The target was a CinA family protein from Alphaproteobacteria.

Target sequence: MAEALDPAIPRQIDDLAQEVLREACERELMISAAESCTGGLLASLLTDIPGQSHAFERGFVTYTNEAKNEMLGVSMEILDNDGAVSERAAVAMAEGALAHSRADLAVSITGFAEGGPGQPAGLVHFACASKDGATHHVEKRFGDIGRAQLRVCALETALMLLRDQLAQSRKAAA

Starting minibinder: SRFYFLGIMIDLDELSEEEKEIYREIMLKFIKYNLKNGGEDNPDFRQLMKQVEEDEELYEFLFDQ

Here is the predicted structure of the unmutated complex.
Amino acid sequence: MAEALDPAIPRQIDDLAQEVLREACERELMISAAESCTGGLLASLLTDIPGQSHAFERGFVTYTNEAKNEMLGVSMEILDNDGAVSERAAVAMAEGALAHSRADLAVSITGFAEGGPGQPAGLVHFACASKDGATHHVEKRFGDIGRAQLRVCALETALMLLRDQLAQSRKAAA
Amino acid sequence: SRFYFLGIMIDLDELSEEEKEIYREIMLKFIKYNLKNGGEDNPDFRQLMKQVEEDEELYEFLFDQ
């Protein structure tokens, strides 16, 4: 049976997205996203929140290595040597999304929704870049939990990174 | 019951039945994968399993179906 194209989103993830957008709006910050295995679901979530979606500036869906290179400037050296699902690729994707948008923060998601030889199912790399700070990276090993379920977990992780980056920036500004 | 899964605090009392089933399915698949694939090196797996050992309501949520 084919997996759902748009999984049911638990309220807790929707609440987290609202929190992220509210904080960004209050601070007049813009967010961008670079997605691979989530296929645009993060952008869909962030554009579907009434009255607060102004903080989402743009999204990039870069499913192929060529798209990552052309749209986000991820070097072919990274893609050929480390691969698209790697710390270096996630960091370059987030920094690329920041550089190719008007955003102040950018998050990236790249991973293996399904496993294969040398491709552990549920290995996902995330990064969050900001204009005023270091880029932060997270690796998660969700396992073979299914494509729809992996996408839910990936949305949650990306939103946590954005929230945490906003919280760190707020602490420094206070 | 309140517990951490993948870095997020989940409160079972605040979830709809549909949401509970979504998280239950994900958690069971995550556990199954890690038991078969040496997940002891995965800190999210260790954290989840410790909570399952210490929280009867969480154990029943996952395994009493």

None of these binders was made or tested; all structures and binding effects are predictions.

The first variant carried K29L, in the binder's first helix, where the lysine lay against target I145. The predicted verdict was worse binding, and the starting design remained the parent. The variant could not be placed reliably on the target, so its contacts offered no explanation.

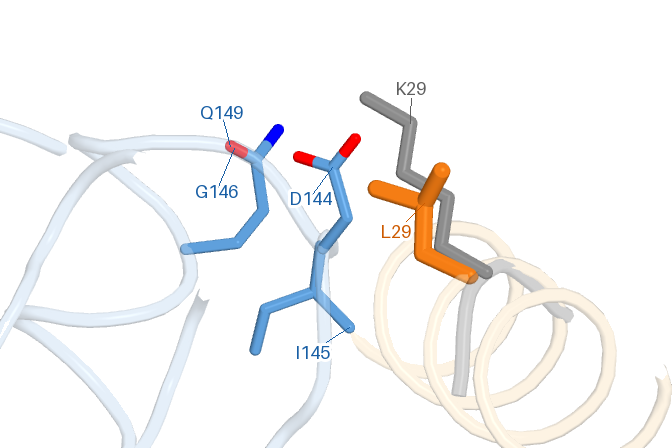
K29L overlaid on the parent's pose near target D144, I145, G146 and Q149, with the old side chain gray, the new one orange and target residues blue. Only one of the repeated predictions is pictured each time, with dashes for its possible hydrogen bonds; the discussion ignores those that don't recur across predictions.

E19D shortened a first-helix glutamate that touched target P10 and R11, with both a hydrogen bond to the R11 backbone and a salt bridge to its side chain. For predicted binding, the mutation was highly beneficial, and this variant became the parent. Aspartate kept the P10 contact and backbone bond without the salt bridge, while binder L6 gained a backbone hydrogen bond to target K140. The shorter side chain may have let the binder seat better.

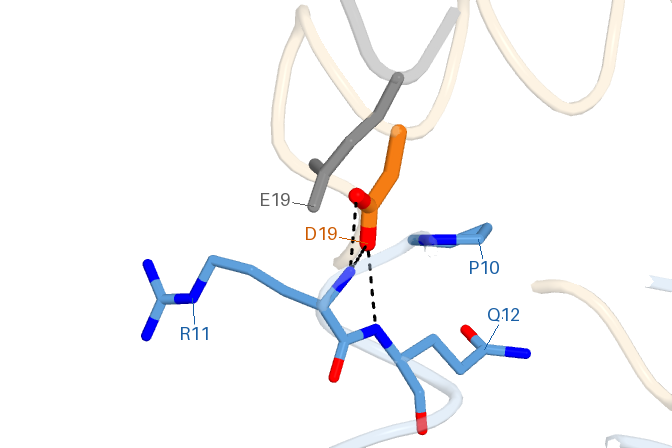
E19D with target P10, R11 and Q12.

D41N removed the charge from a binder loop residue that only grazed target R141. It was assessed as a predicted loss and dropped. Asparagine made no lasting contact, suggesting that even a loose attraction between the acid and the arginine had been useful.

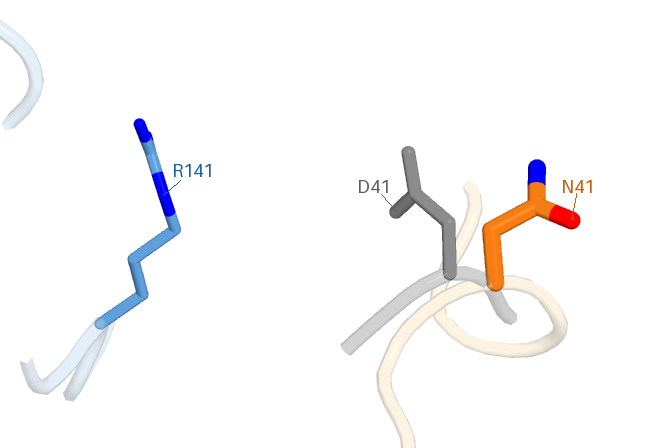
D41N with target R141.

I8S replaced an isoleucine in the binder's second strand that rested on target E156 and M160. The model estimated that it boosted binding, and it was kept. Serine preserved both contacts and added hydrogen bonds to target Q12 and E156, although binder L6 lost its bond to target K140. A hydroxyl probably suited these polar neighbours better than a hydrocarbon did.

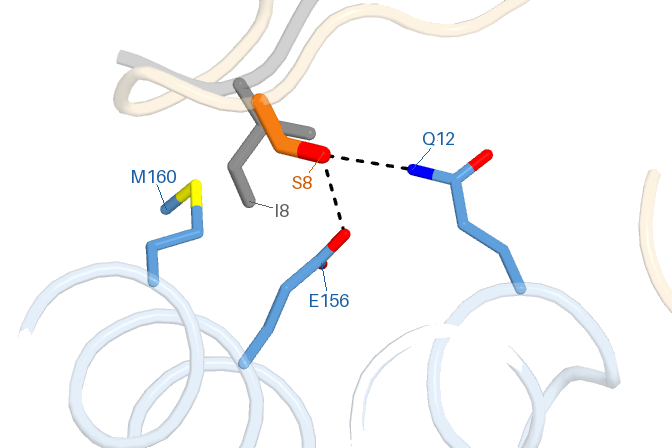
I8S with target Q12, E156 and M160.

Y23F took the hydroxyl off a first-helix tyrosine that leaned on target P10. Against the parent, it was predicted to lose by a wide margin, and tyrosine stayed. No dependable bound arrangement emerged. The hydroxyl appeared to matter, though the proline contact alone did not explain why.

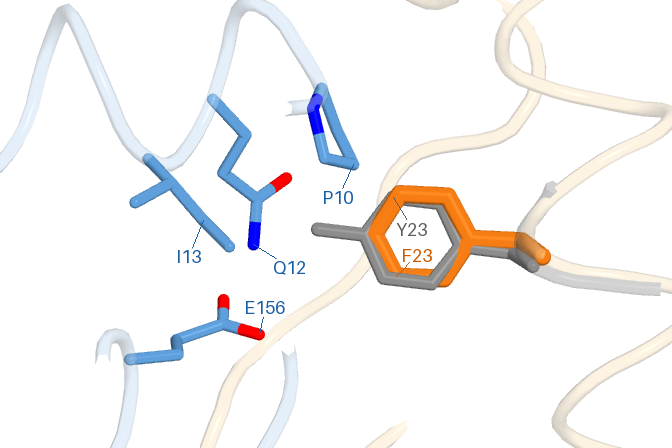
Y23F overlaid on the parent's pose near target P10, Q12, I13 and E156.

L15A trimmed a binder loop leucine that brushed target Q12. With it installed, the design was predicted to be a superior binder and became the parent. Alanine had no persistent target contact, but binder D19 gained packing against target R11 and a hydrogen bond to the Q12 backbone, and binder Y23 also reached Q12. Removing bulk may have let these neighbours settle closer.

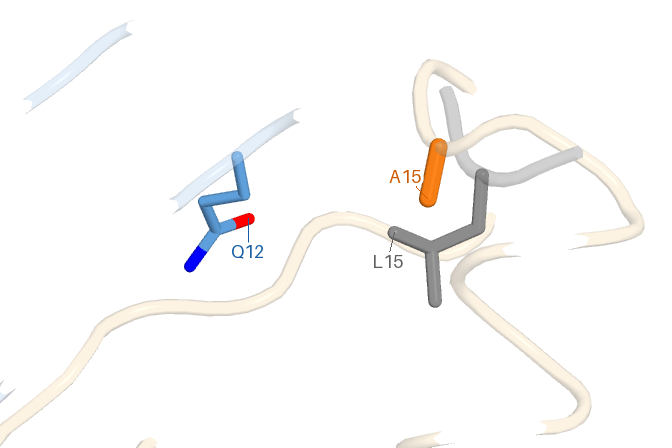
L15A with target Q12.

I26V removed one carbon from a first-helix side chain that sat against target Q149 and C153. The computed verdict was much worse binding, so isoleucine was retained. Valine reached only Q149; binder S8 also lost its packing on target E156, and binder D19 lost its newly gained contacts. The full isoleucine was probably needed to fill the space against the target helix.

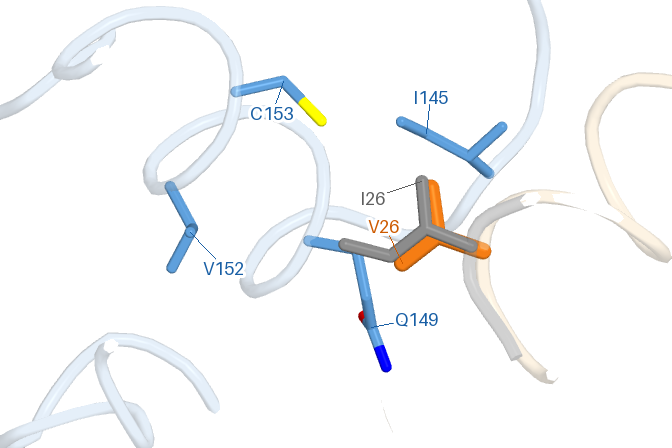
I26V with target I145, Q149, V152 and C153.

I10S put a hydroxyl on the binder's second strand, where isoleucine had made only glancing contact with target Q12. As far as modelled binding went, it was strongly detrimental and was discarded. Serine formed a hydrogen bond to Q12, but binder Y23 lost the hydrogen bond and packing it had by then with target E156. The isoleucine may have supported the binder's own structure around that tyrosine.

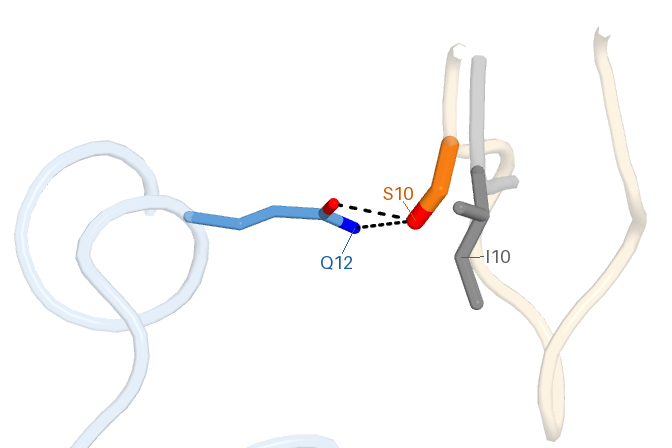
I10S with target Q12.

M9P changed the adjacent strand residue, whose backbone was hydrogen-bonded to target Q12. The prediction came back neutral, and the parent kept methionine. The bond survived with proline, which has no amide hydrogen, so it presumably ran through the carbonyl and depended little on the side chain.

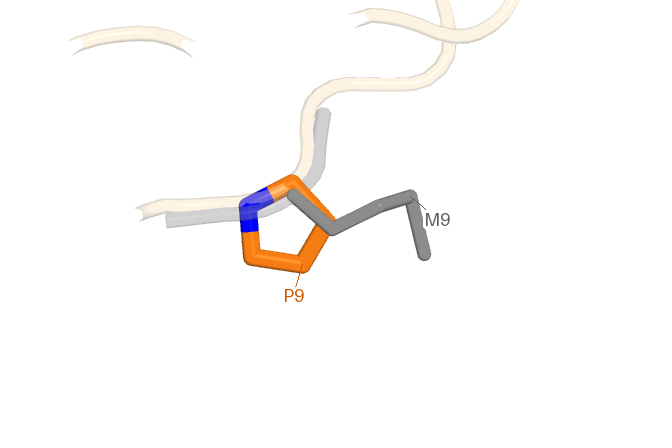
M9P in the binder, with no target residue near enough to be drawn.

D44E lengthened an acid in the binder's second helix that formed a salt bridge with target K140. The model estimated that it sharply diminished binding, and it was not kept. The bridge persisted and binder L6 regained its backbone bond to K140. However, binder S8 lost its hydrogen bond to target Q12, and binder D41 lost a salt bridge that the parent made with target R141. Accommodating the extra length may have shifted the binder.

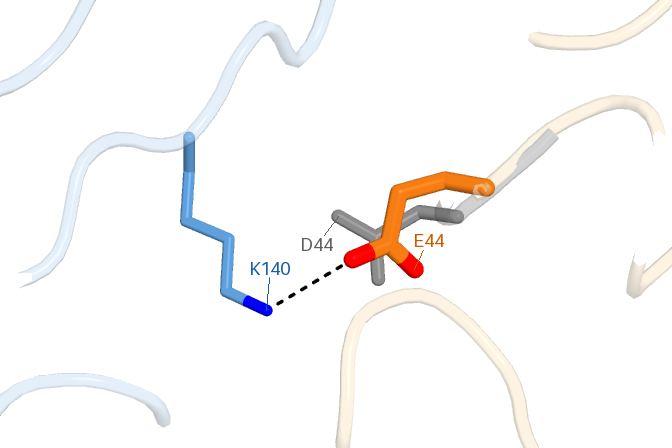
D44E with target K140.

Y23N replaced the binder tyrosine that now touched target P10, Q12 and E156 and hydrogen-bonded to E156. It was expected to lose heavily to the parent on binding and was set aside. Asparagine made only a hydrogen bond to Q12, while binder S8, M9 and D19 all lost theirs to that residue. Together with Y23F, this suggested that the site needed both the ring's reach and the hydroxyl at its tip.

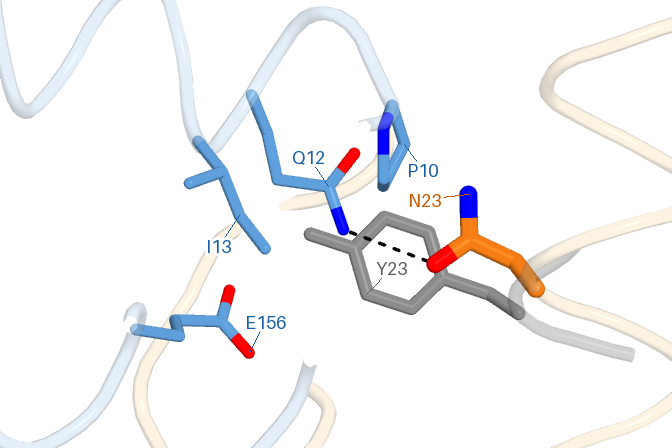
Y23N with target P10, Q12, I13 and E156.

F30D put an acid in place of a first-helix phenylalanine that met target F142. The resulting design was modelled as a far inferior binder and went no further. Its position on the target was uncertain, but a charge was plausibly a poor substitute for contact between two nonpolar rings.

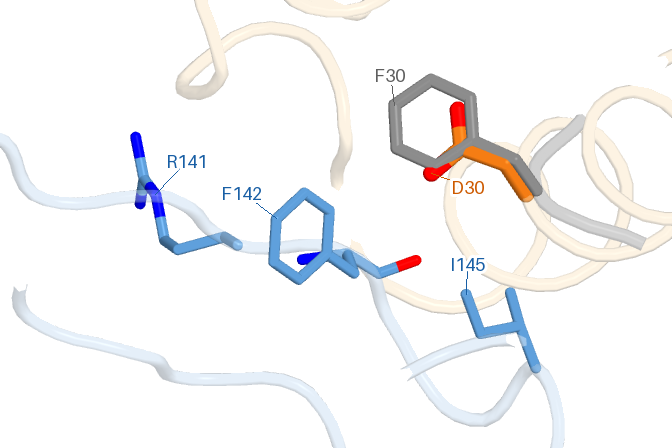
F30D with target R141, F142 and I145.

S8I reverted the binder serine that touched target E156 and M160 and hydrogen-bonded to Q12 and E156. Predicted binding worsened, so serine stayed. Isoleucine kept only the packing on E156, while binder Y23 lost its own packing there and binder D41 lost its bridge to target R141. This agreed with I8S in pointing to a small polar side chain.

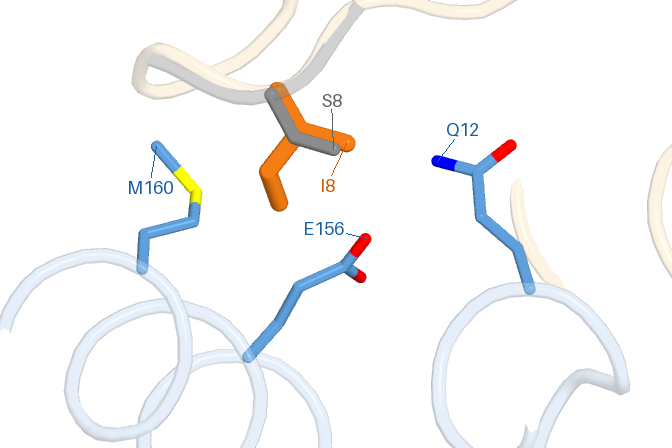
S8I with target Q12, E156 and M160.

F30I exchanged the binder ring lying against target F142 for a branched aliphatic group. In the prediction it was very detrimental to binding, and phenylalanine remained. Isoleucine touched target I145 instead, binder I26 lost target C153, and binder D41 lost its bonds to target R141. Hydrophobicity alone seemed insufficient without the ring's size and shape.

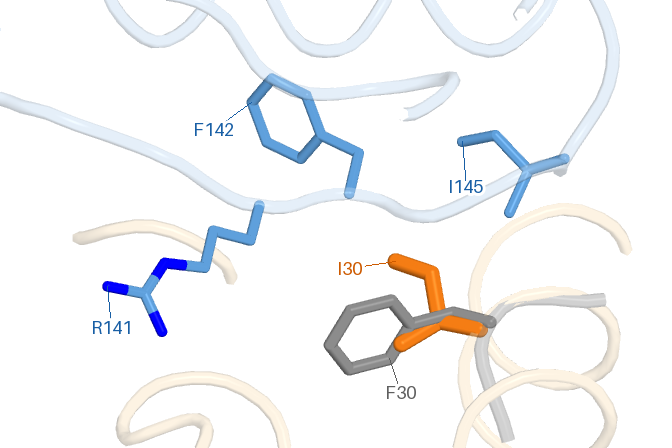
F30I with target R141, F142 and I145.

G7L added a side chain to a binder loop glycine that scarcely met target K140 and M160. The computed result was a large loss, and the parent stood. Leucine packed against M160, but binder D19 lost its packing on target R11 and its bond to the Q12 backbone, and binder Y23 lost Q12 too. Added bulk or reduced backbone freedom may have displaced the first helix.

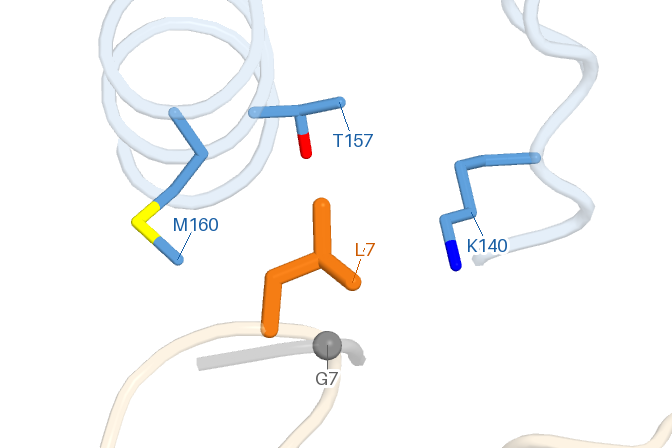
G7L with target K140, T157 and M160.

D41Y replaced the binder loop aspartate, which in this parent held target R141 through a salt bridge and a backbone hydrogen bond. By the model's estimate it greatly reduced binding, and it was dropped. Tyrosine found no stable contact. As with D41N, losing the negative charge beside the arginine was a likely cause.

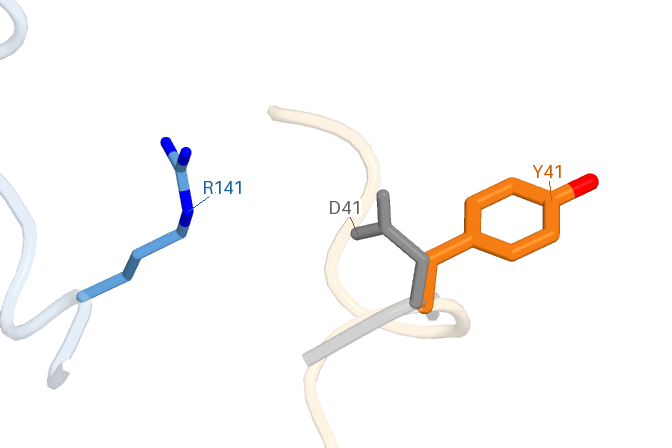
D41Y with target R141.

L6F enlarged a binder loop leucine that contacted target F142 and C153. Against the parent, it was a predicted win on binding and was carried forward. Phenylalanine gave up C153 and lay along target K140, R141 and F142. Its broad, flat ring probably covered that stretch better than leucine could.

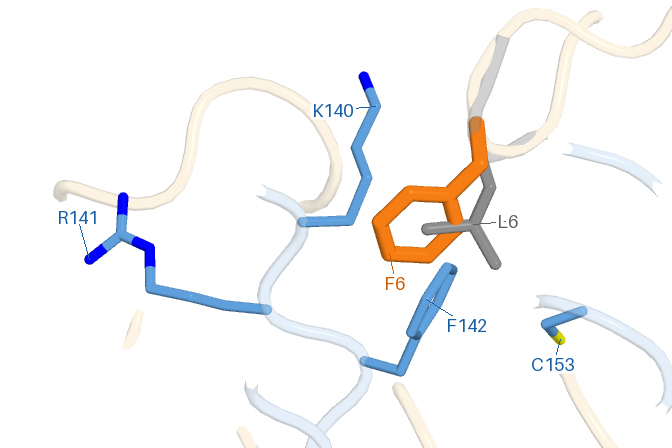
L6F with target K140, R141, F142 and C153.

Q47E added a charge at a position in the binder's second helix that had no consistent target contact. With it installed, the design was predicted to be an equivalent binder, and the parent was retained. Glutamate likewise made no lasting contact, and new packing between binder N42 and target R141 brought no evident benefit.

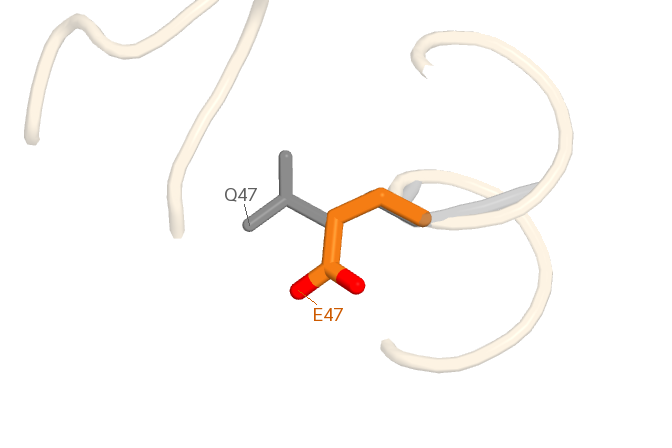
Q47E in the binder, with no target residue near enough to be drawn.

The best design overall was L6F/I8S/L15A/E19D, which had a confidently modelled interface and was predicted to bind far better than the start.

Final sequence: SRFYFFGSMIDLDEASEEDKEIYREIMLKFIKYNLKNGGEDNPDFRQLMKQVEEDEELYEFLFDQ

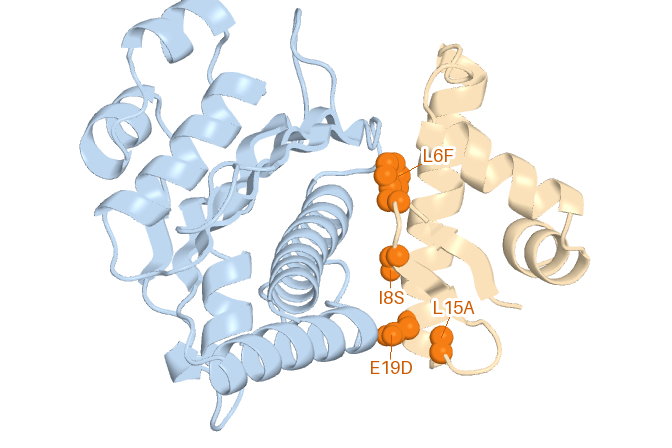
The final complex, with the target pale blue, the binder pale orange and the L6F/I8S/L15A/E19D side chains as orange spheres.

The predictions favored aromatic rings at binder F6 and F30 against target F142, a full-length isoleucine at binder position 26 against the target helix bearing Q149 and C153, and lysine over leucine at binder position 29. Around target P10, R11, Q12 and E156, they favored well-placed hydrogen-bonding groups on the binder: a small hydroxyl at S8, a short acid at D19 and both ring and hydroxyl at Y23. Target R141 and K140 were best met by aspartates at binder positions 41 and 44, respectively.

At the margins of the interface, the predictions preferred binder G7 and A15 small and I10 nonpolar, while tolerating M9P and Q47E. They argued against lengthening the acids at binder positions 19 and 44, neutralizing 41, or shrinking 23, 26 or 30. They also disfavored mutations that gained a local contact while loosening the network around target Q12 and E156.